# An antibody Fv against a *Frondihabitans* STAS domain-containing protein

The target was a STAS domain-containing protein from *Frondihabitans*, or possibly one domain of it: MFTITLPPLLQSPSEGRVLAEALPDEGAAHVEIDASLNALADHGFVDELLDELLARGLEVLVVDGAHPDLRGTFASAASARDFGEIWFATDSAA

The starting binder was an antibody Fv: VH: QITLKESGPTLVKPTQTLTLTCTVSGFSLTKYNVNWIRQPPGKALEWLGVIFRKGSTTYNAAFMSRLTITKDNSKNQVVLTMNNMDPVDTATYYCARLTDNLVSAEYKYWGQGTLVTVSS VL: DIQMTQSPSSLSASVGDRVTITCKASQDIYDYLAWYQQKPGKAPKLLIYDATSRQTGVPDRFSGSGYGTDFTFTISSLQPEDIATYFCQQAYYSGATFGQGTKLEIK

In silico complex, binder last:
């Protein structure tokens, strides 16, 4: 599983795509988003991130530590793409 | 009508492997995820794991070393396999489906449950 | 790793009484809380979702309140058919976590 750490501040849509493109092509099926740094990414950022991850064969997405607004943005983006393999986690397990 | 029904053995000896089958009707396993949840007698419900519509799985960390969930979309069957059963695993086992809402995780659709006793 | 602490573990009340059950989450779950009714030998039945919203077909004597970590479930006027165990469930984190339940008995 590969981890993408979201920055703490609002990011442009193209930066979402760039973060996904930095992952190896192999092993991008299971991806964790570390959202614990209070990232306030707009819907365009999440859309581009998710679109690129899906293009790379994403099967399961874990979103860790998201506050409610960001959680809602990820849920909306996933729903719009008929992607039901999204998992909202707390970063509490060792 | 959306239905789920658990079937399998009601008695298992310690160290044996449990295999339970959830048969679904009224929805497609290619469109919806299925969860397994258990309830030890007189205790809280415990979420075990989920099989996603596309076949990937996520498990409760407490069980992941001995738990496997598989499915056959054409047979409308989801299969729970749990190795190395112990008397503390005595519980009623349910398969369940969430609503379609990704914003909250309510278990609206439940099977009737099957009681599995683990005893010598 | 979220814990749901429910109280009381059991209670006994008379028909017509107001019944209150509480649920506390170990972490902020905002309003992502559900309440279930479970009768002996049956699967749980969803009564309340999003802390305060009644599921379709649920009588209005059942209600929920709370936000954050502290939640309350109320039966405004207890009926004989309300004998059951009641559970809370957090629905903010996937997989869900359940309270241990409150067994409700009628005198």
């Amino acid at each position: 599983m590969f981890t993408i750490t979201l920055p703490p501040l609002l990011q442009s849509p193209s930066e979402g795509r760039v973060l996904a493109e930095a992952l190896p092509d192999e092993g991008a099926a299971h991806v964790e988003i570390d959202a614990s740094l209070n990232a306030l990414a707009d819907h365009g950022f999440v859309d581009e991130l998710l679109d690129e991850l899906l293009a790379r064969g994403l099967e399961v997405l874990v979103v860790d530590g998201a506050h409610p607004d960001l959680r809602g943005t990820f849920a909306s983006a996933a729903s719009a793409r008929d992607f039901g393999e999204i998992w909202f986690a707390t970063d509490s397990a060792a | 009508q959306i239905t789920l029904k658990e079937s399998g053995p009601t008695l298992v000896k310690p160290t044996q492997t449990l295999t339970l089958t959830c048969t679904v009707s009224g929805f497609s396993l290619t469109k919806y995820n299925v969860n397994w949840i258990r309830q030890p007698p007189g205790k809280a419900l415990e979420w075990l794991g989920v099989i996603f519509r596309k076949g990937s799985t996520t498990y409760n960390a407490a069980f992941m070393s001995r738990l496997t969930i598989t499915k056959d979309n054409s047979k409308n069957q989801v299969v729970l396999t749990m190795n190395n059963m112990d008397p503390v695993d005595t519980a009623t086992y349910y398969c369940a489906r969430l609503t379609d809402n990704l914003v909250s995780a309510e278990y609206k659709y439940w099977g009737q449950g099957t009681l599995v006793t683990v005893s010598s | 790793d979220i814990q749901m602490t429910q109280s009381p573990s059991s209670l006994s009340a008379s028909v017509g009484d107001r019944v209150t059950i509480t649920c506390k989450a170990s972490q902020d779950i905002y309003d992502y809380l559900a309440w279930y009714q479970q009768k002996p030998g049956k699967a749980p039945k969803l009564l309340i979702y999003d802390a305060t919203s009644r599921q379709t077909g649920v009588p209005d004597r059942f209600s929920g309140s709370g936000y954050g970590t502290d939640f309350t479930f109320t039966i405004s006027s207890l009926q004989p058919e309300d004998i059951a165990t009641y559970f809370c469930q957090q629905a903010y984190y996937s997989g869900a976590t359940f309270g241990q339940g409150t067994k409700l008995e009628i005198k």

The site spanned a helical face of the target, including Pro68, Arg71 and Ala75, a loop carrying the acidic Asp82 and Glu85, and a strand running from Ile86 through Trp87 to Ala89, followed by Thr90. VH CDR-H2 faced the acidic loop and Trp87, CDR-H3 and VL CDR-L1 faced the helix, and CDR-L3 reached both helix and strand.

Binder residues are marked VH or VL and are numbered sequentially along each chain. Each variant was compared with its parent, the best design up to that point. All structures and changes in binding were computed, and none was checked by experiment.

## VH Val103 to Asp

Changing VH Val103 to Asp, in CDR-H3, left predicted binding about the same. Valine had made a backbone hydrogen bond to target Arg71, and aspartate kept it while adding a salt bridge. Elsewhere VL gained some packing, but VH Thr58 lost contact with target Trp87. The complementary charge brought no clear net benefit in this parent, and the mutation was not retained.

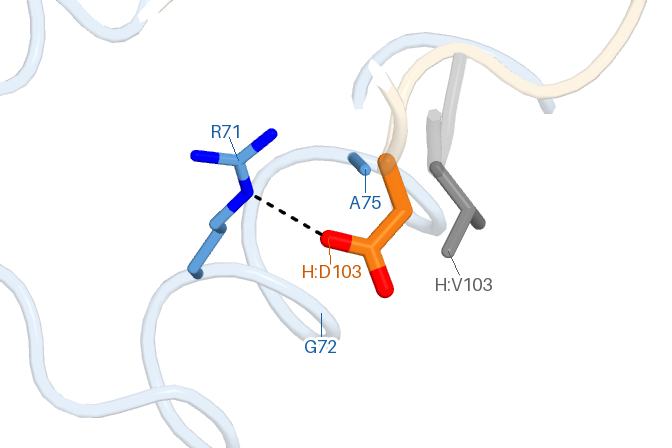
VH Val103 (gray) to Asp (orange), with target Arg71, Gly72 and Ala75 in blue. Throughout, dashed lines are the polar contacts of just the one model drawn; the text follows the consensus of the predictions, so the two can differ.

## VH Phe52 to Arg

The CDR-H2 mutation VH Phe52 to Arg was predicted to diminish binding. The phenyl ring had rested against target Val60, Glu85 and Trp87, whereas the arginine variant could not be placed reliably. Although Glu85 offered an opposite charge, a flexible cation was probably a poor substitute for a flat, nonpolar ring.

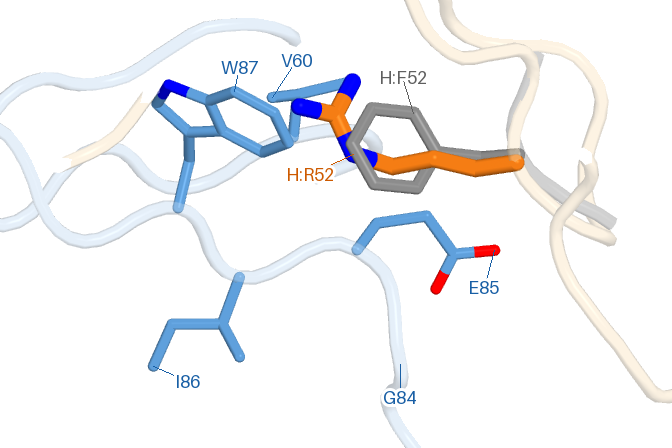
VH Phe52 to Arg, overlaid on the parent's pose, with target Val60, Glu85 and Trp87.

## VH Val50 to Asn

Computed binding went up with VH Val50 to Asn, also in CDR-H2. Both side chains lay against target Trp87, and the only other difference was a lost hydrogen bond between VH Asn33 and the backbone of target Gly84. These contacts did not explain the gain. The variant became the new parent.

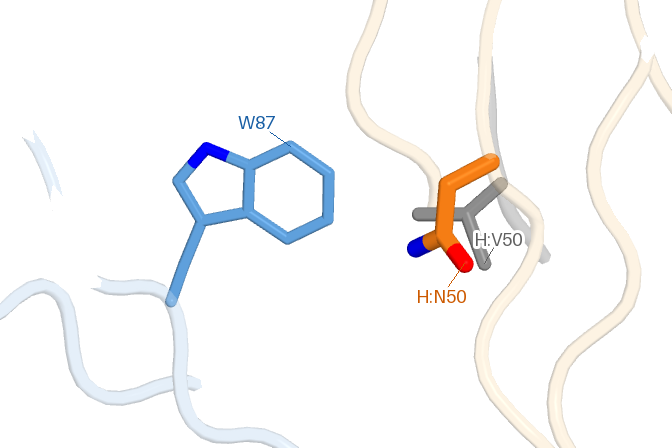
VH Val50 to Asn, beside target Trp87.

## VH Phe52 to Tyr

VH Phe52 to Tyr produced a large predicted loss. In the parent, phenylalanine fitted against target Val60, Glu85, Ile86 and Trp87; with tyrosine, the model found no dependable binding arrangement. The two residues differ only by a hydroxyl, which may have lacked either room or a hydrogen-bonding partner.

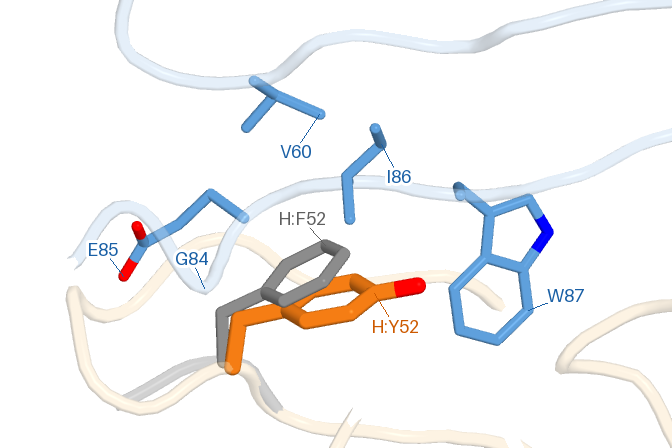
VH Phe52 to Tyr, superimposed on the parent's pose, with target Val60 and Gly84 through Trp87.

## VL Tyr92 to Asp

With VL Tyr92 mutated to Asp in CDR-L3, the Fv was less likely to bind, by the model. Tyrosine had contacted target Pro68 and Arg71, hydrogen-bonded to the Ala66 backbone, and bonded through its own backbone to Arg71. The pose shifted in the variant, and aspartate lost these interactions and lay near target Asp91. Both lost packing and repulsion between like charges could have contributed.

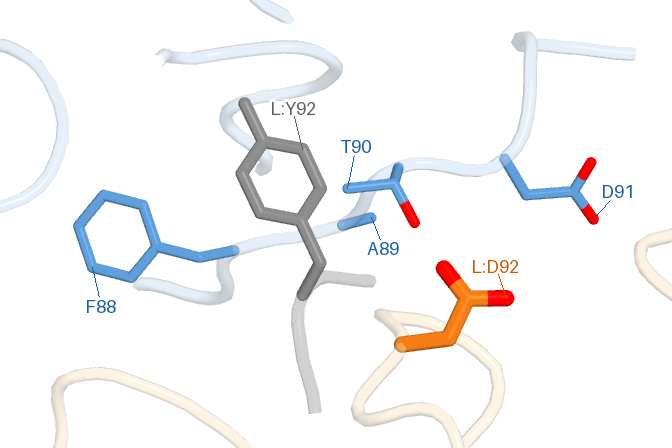
VL Tyr92 to Asp, with the parent overlaid on the new pose, near target Phe88, Ala89, Thr90 and Asp91.

## VH Phe52 to Trp

The VH Phe52 to Trp variant was expected to be a much weaker binder. The indole still met target Val60, Glu85 and Trp87, but no longer Ile86. Together with the arginine and tyrosine results, this suggested a site closely matched to the shape of phenylalanine, where aromatic character alone was insufficient.

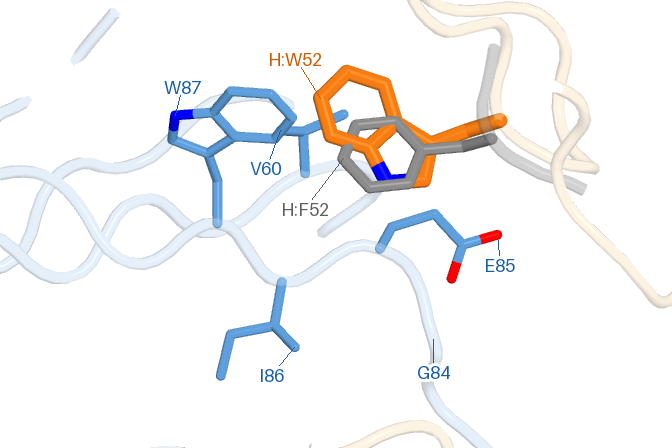
VH Phe52 to Trp, among target Val60, Glu85, Ile86 and Trp87.

## VH Arg53 to His

Computed binding fell sharply on changing VH Arg53 to His in CDR-H2. Arginine had formed salt bridges with target Asp82 and Glu85, besides lying against Asp82 and hydrogen-bonding to its backbone. Histidine engaged only Glu85, through packing and a hydrogen bond. Being shorter and mostly uncharged at neutral pH, it probably lacked both the reach and the charge that suited this acidic loop.

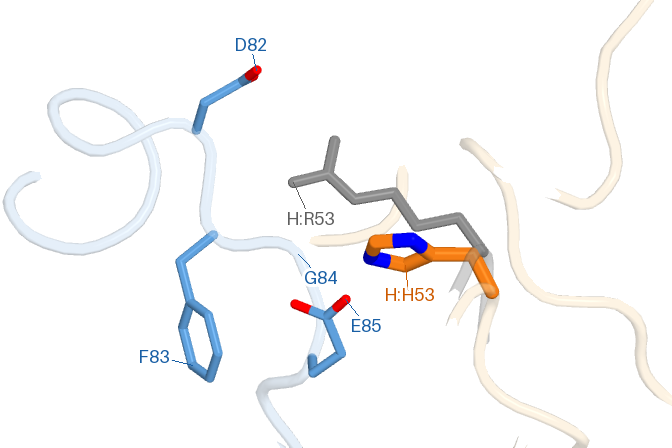
VH Arg53 to His, with target Asp82 through Glu85.

## VL Tyr30 to Met

In CDR-L1, VL Tyr30 to Met gave a predicted loss. Methionine preserved the contact with target Pro68, while a backbone hydrogen bond from VH Lys54 to target Glu85 disappeared. Aromatic rings often stack well against proline, and a flexible chain may have made a poorer version of the same contact.

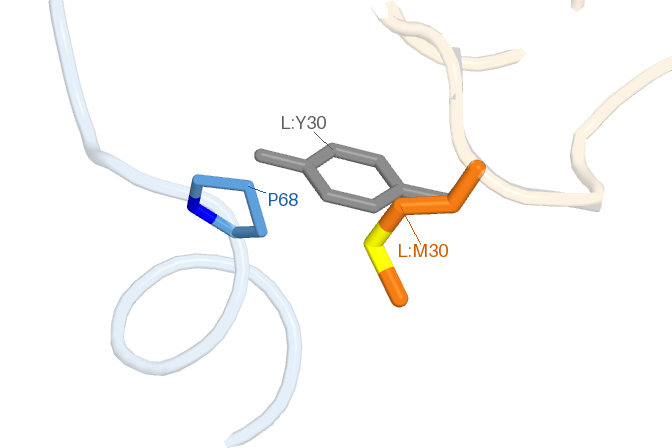
VL Tyr30 to Met, beside target Pro68, with the parent superimposed on the new pose.

## VL Tyr93 to Asp

VL Tyr93 to Asp, in CDR-L3, was predicted to boost binding. Tyrosine had simply leaned on target Ala89 and Thr90. Aspartate kept the Ala89 contact and hydrogen-bonded to both the backbone and the side chain of Thr90, suggesting that a small acceptor suited the end of this strand.

Packing also changed elsewhere: VH Leu102 exchanged target Gly84 for Ile86, VH Val103 settled against Arg71, and VL Tyr32 replaced VL Tyr92 against Pro68. The mutation was carried forward alongside VH Asn50.

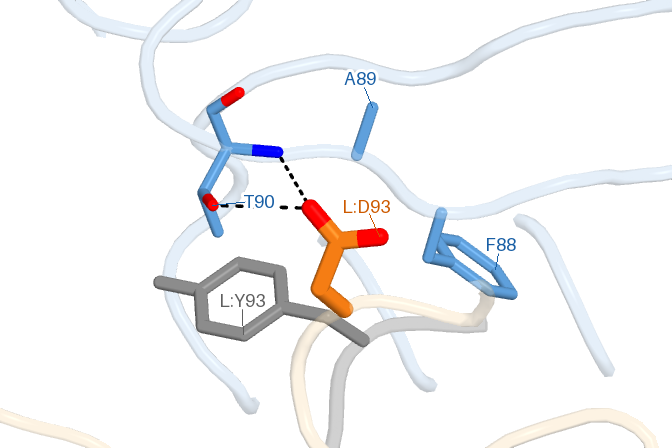
VL Tyr93 to Asp, with target Phe88, Ala89 and Thr90.

## VH Asn33 to Lys

Mutating VH Asn33 to Lys in CDR-H1 lowered computed binding. Asparagine had only grazed target Gly84, and lysine made similarly faint contact with Ile86 and Trp87. However, VH Val103 and VL Tyr32 both lost their packing against target Arg71. The longer, charged side chain may therefore have disturbed the surrounding loops while adding little of its own.

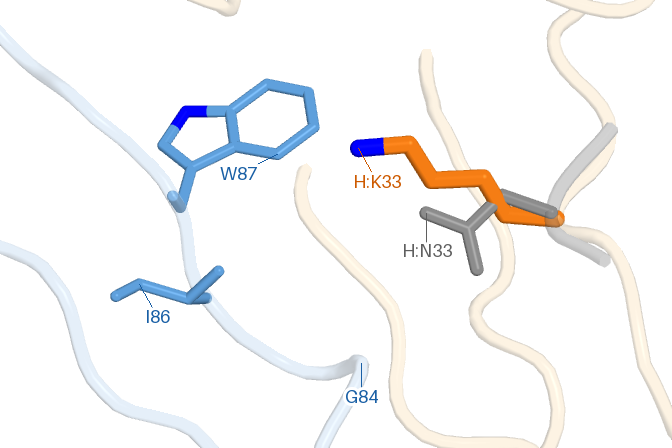
VH Asn33 to Lys, with target Gly84, Ile86 and Trp87.

## VH Ser104 to Gly

VH Ser104 to Gly, in CDR-H3, made no appreciable difference to predicted binding. Serine had brushed target Arg71, and glycine had no persistent target contact. Arg71 lost its hydrogen bond with the VH Val103 backbone but gained one with VL Tyr32, changes that may have offset each other. Serine was kept.

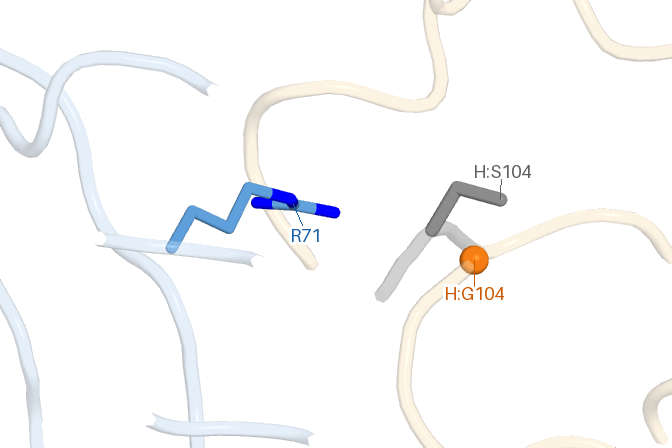
VH Ser104 to Gly, near target Arg71.

## VH Ser56 to Thr

The CDR-H2 variant VH Ser56 to Thr was about as likely to bind as its parent, by the model. Serine had lain at the fringe of target His30, Glu59 and Val60, and threonine, with its extra methyl group, made firmer contact with Val60. That small addition apparently counted for little, and the parent was unchanged.

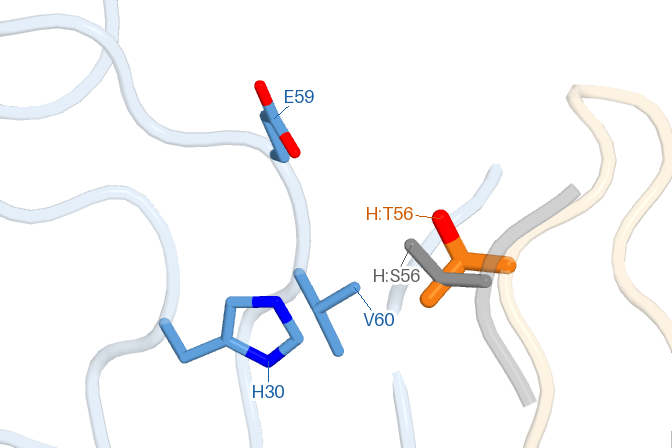
VH Ser56 to Thr, with target His30, Glu59 and Val60.

## VL Ala91 to Gln

Computed binding held roughly steady with VL Ala91 to Gln in CDR-L3. Both residues hydrogen-bonded to target Arg71 through the backbone, which probably explained the tolerance for a larger side chain. Glutamine added no target contact, and VH Leu102 lost its packing against target Ile86. Alanine remained.

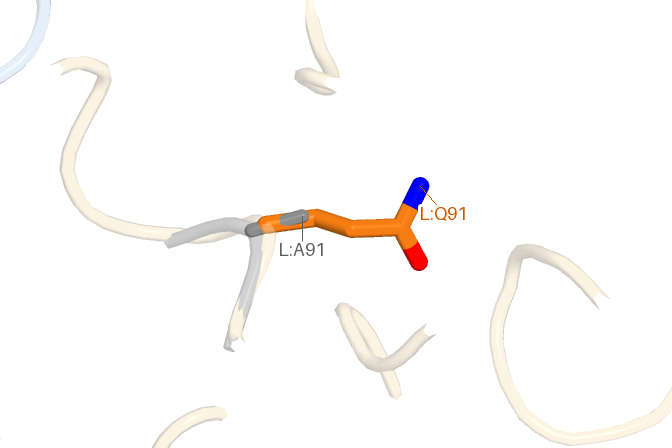
VL Ala91 to Gln, with no target residue near enough to be shown.

## VH Val103 to Asp in a later parent

Introduced into the parent carrying VH Asn50 and VL Asp93, VH Val103 to Asp gave a predicted gain. Aspartate preserved valine's backbone hydrogen bond and packing with target Arg71, added a salt bridge to it, and contacted Ala75. Next door, VH Leu102 gained contact with target Ala78, although VH Arg53 lost its salt bridge to Glu85.

Charge pairing and a closer fit to the helix plausibly accounted for the gain. Because the same mutation had been neutral earlier, its value appeared to depend on one or both of the intervening mutations. This variant became the parent.

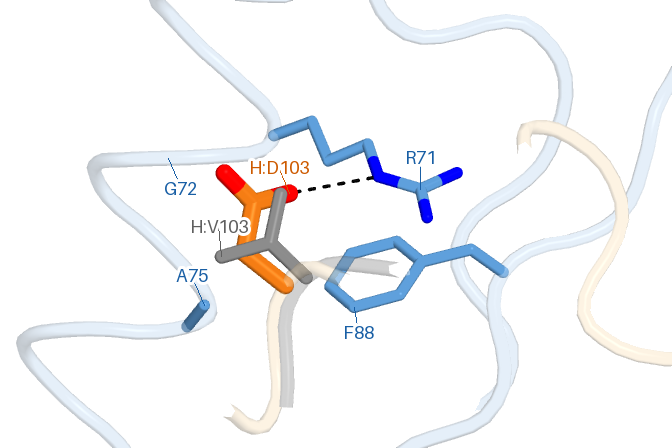
VH Val103 to Asp, with target Arg71, Gly72, Ala75 and Phe88.

## VL Tyr92 to Val

VL Tyr92 to Val was expected to make a weaker binder. Valine retained the backbone hydrogen bond to target Arg71 and the contact with Thr90, but lost tyrosine's packing against Arg71 and its hydrogen bond to the Ala66 backbone. The short, branched side chain probably could not span the same surface, and a new hydrogen bond from VL Gln27 to target Thr90 did not compensate.

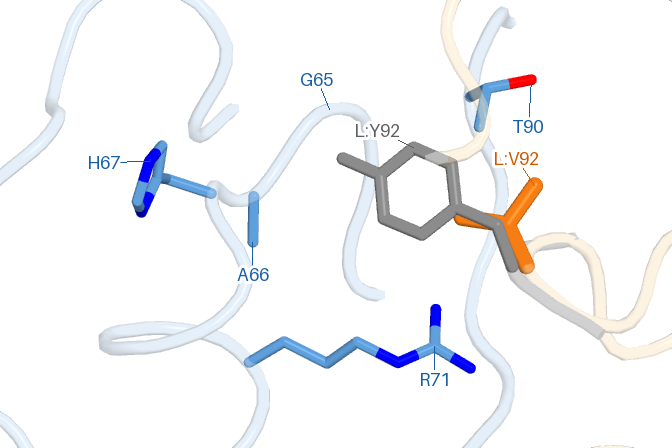
VL Tyr92 to Val, with target Ala66, Arg71 and Thr90 among the residues shown.

## VL Tyr30 to Ile

Predicted binding went down when VL Tyr30 was changed to Ile. In this parent, tyrosine covered target His67 and Pro68, while isoleucine reached only Pro68. As with methionine, a nonaromatic hydrophobic group seemed unable to replace the broad face of the ring.

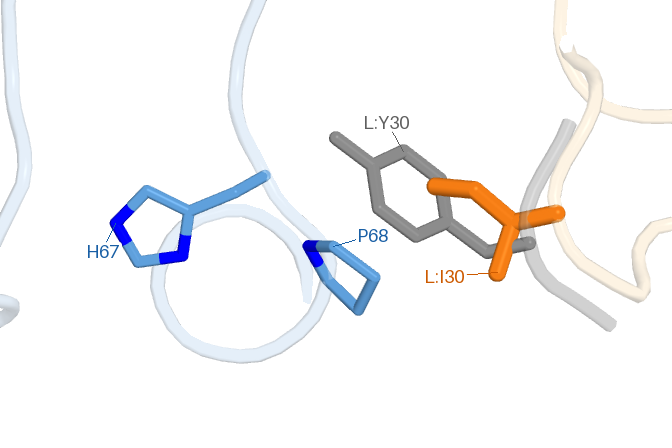
VL Tyr30 to Ile, beside target His67 and Pro68.

## VL Tyr92 to Phe

VL Tyr92 to Phe left computed binding essentially unchanged. Removing the hydroxyl removed the hydrogen bond to target Ala66, but the ring still lay against Arg71 and Thr90, and the backbone bond to Arg71 persisted. Neighbouring VL Asp93 lost contact with target Ala89. Set beside the aspartate and valine variants, this suggested that the ring mattered more than its hydroxyl. The parent kept tyrosine.

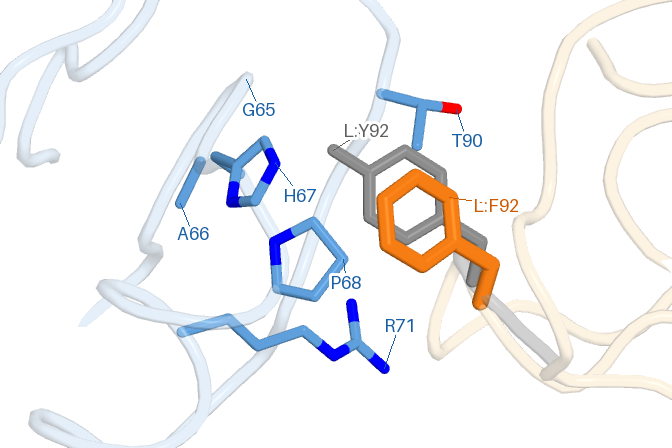
VL Tyr92 to Phe, with target Gly65 through Pro68, Arg71 and Thr90.

## The resulting Fv

The best design of the series combined VH Val50 to Asn, VL Tyr93 to Asp and VH Val103 to Asp. It was predicted to bind far better than the starting Fv, and its interface was modelled with confidence.

Final sequence: VH: QITLKESGPTLVKPTQTLTLTCTVSGFSLTKYNVNWIRQPPGKALEWLGNIFRKGSTTYNAAFMSRLTITKDNSKNQVVLTMNNMDPVDTATYYCARLTDNLDSAEYKYWGQGTLVTVSS VL: DIQMTQSPSSLSASVGDRVTITCKASQDIYDYLAWYQQKPGKAPKLLIYDATSRQTGVPDRFSGSGYGTDFTFTISSLQPEDIATYFCQQAYDSGATFGQGTKLEIK

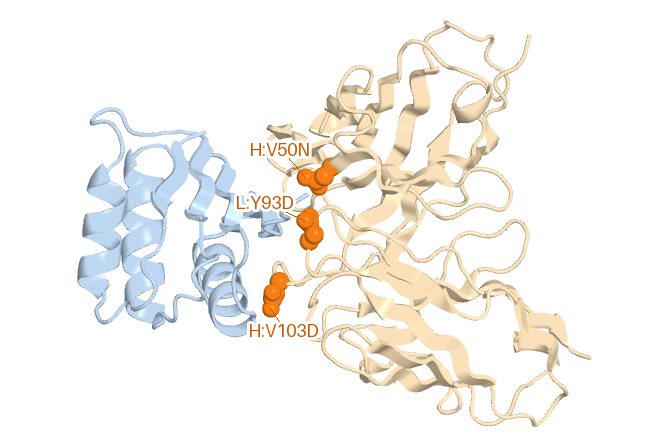
The whole final complex, with the target in pale blue, the binder in pale orange and the side chains that differ from the start as orange spheres.

## What the target favored in a binder

Around the target's Trp87 and acidic loop, the predictions favored phenylalanine at VH 52 and arginine at VH 53, the positions where the largest losses arose. The first supplied a closely fitting nonpolar ring, and the second a long cation that reached target Asp82. Asparagine was preferred to valine at VH 50, for reasons the contacts left unclear.

Along the helix, the predictions favored aromatic rings: tyrosine at VL 30 against target Pro68, and tyrosine or phenylalanine at VL 92 against Arg71. Aspartate at VH 103 paired with that same arginine, though its benefit appeared only with the other retained mutations present. At the end of the strand, aspartate at VL 93 provided a compact hydrogen-bond acceptor for target Thr90.

The changes to avoid, by the model, were Arg, Tyr or Trp at VH 52, His at VH 53, Lys at VH 33, and nonaromatic replacements at VL 30 or VL 92. The mutations tried at VH 56, VH 104 and VL 91, where contact was marginal or ran through the backbone, made little predicted difference.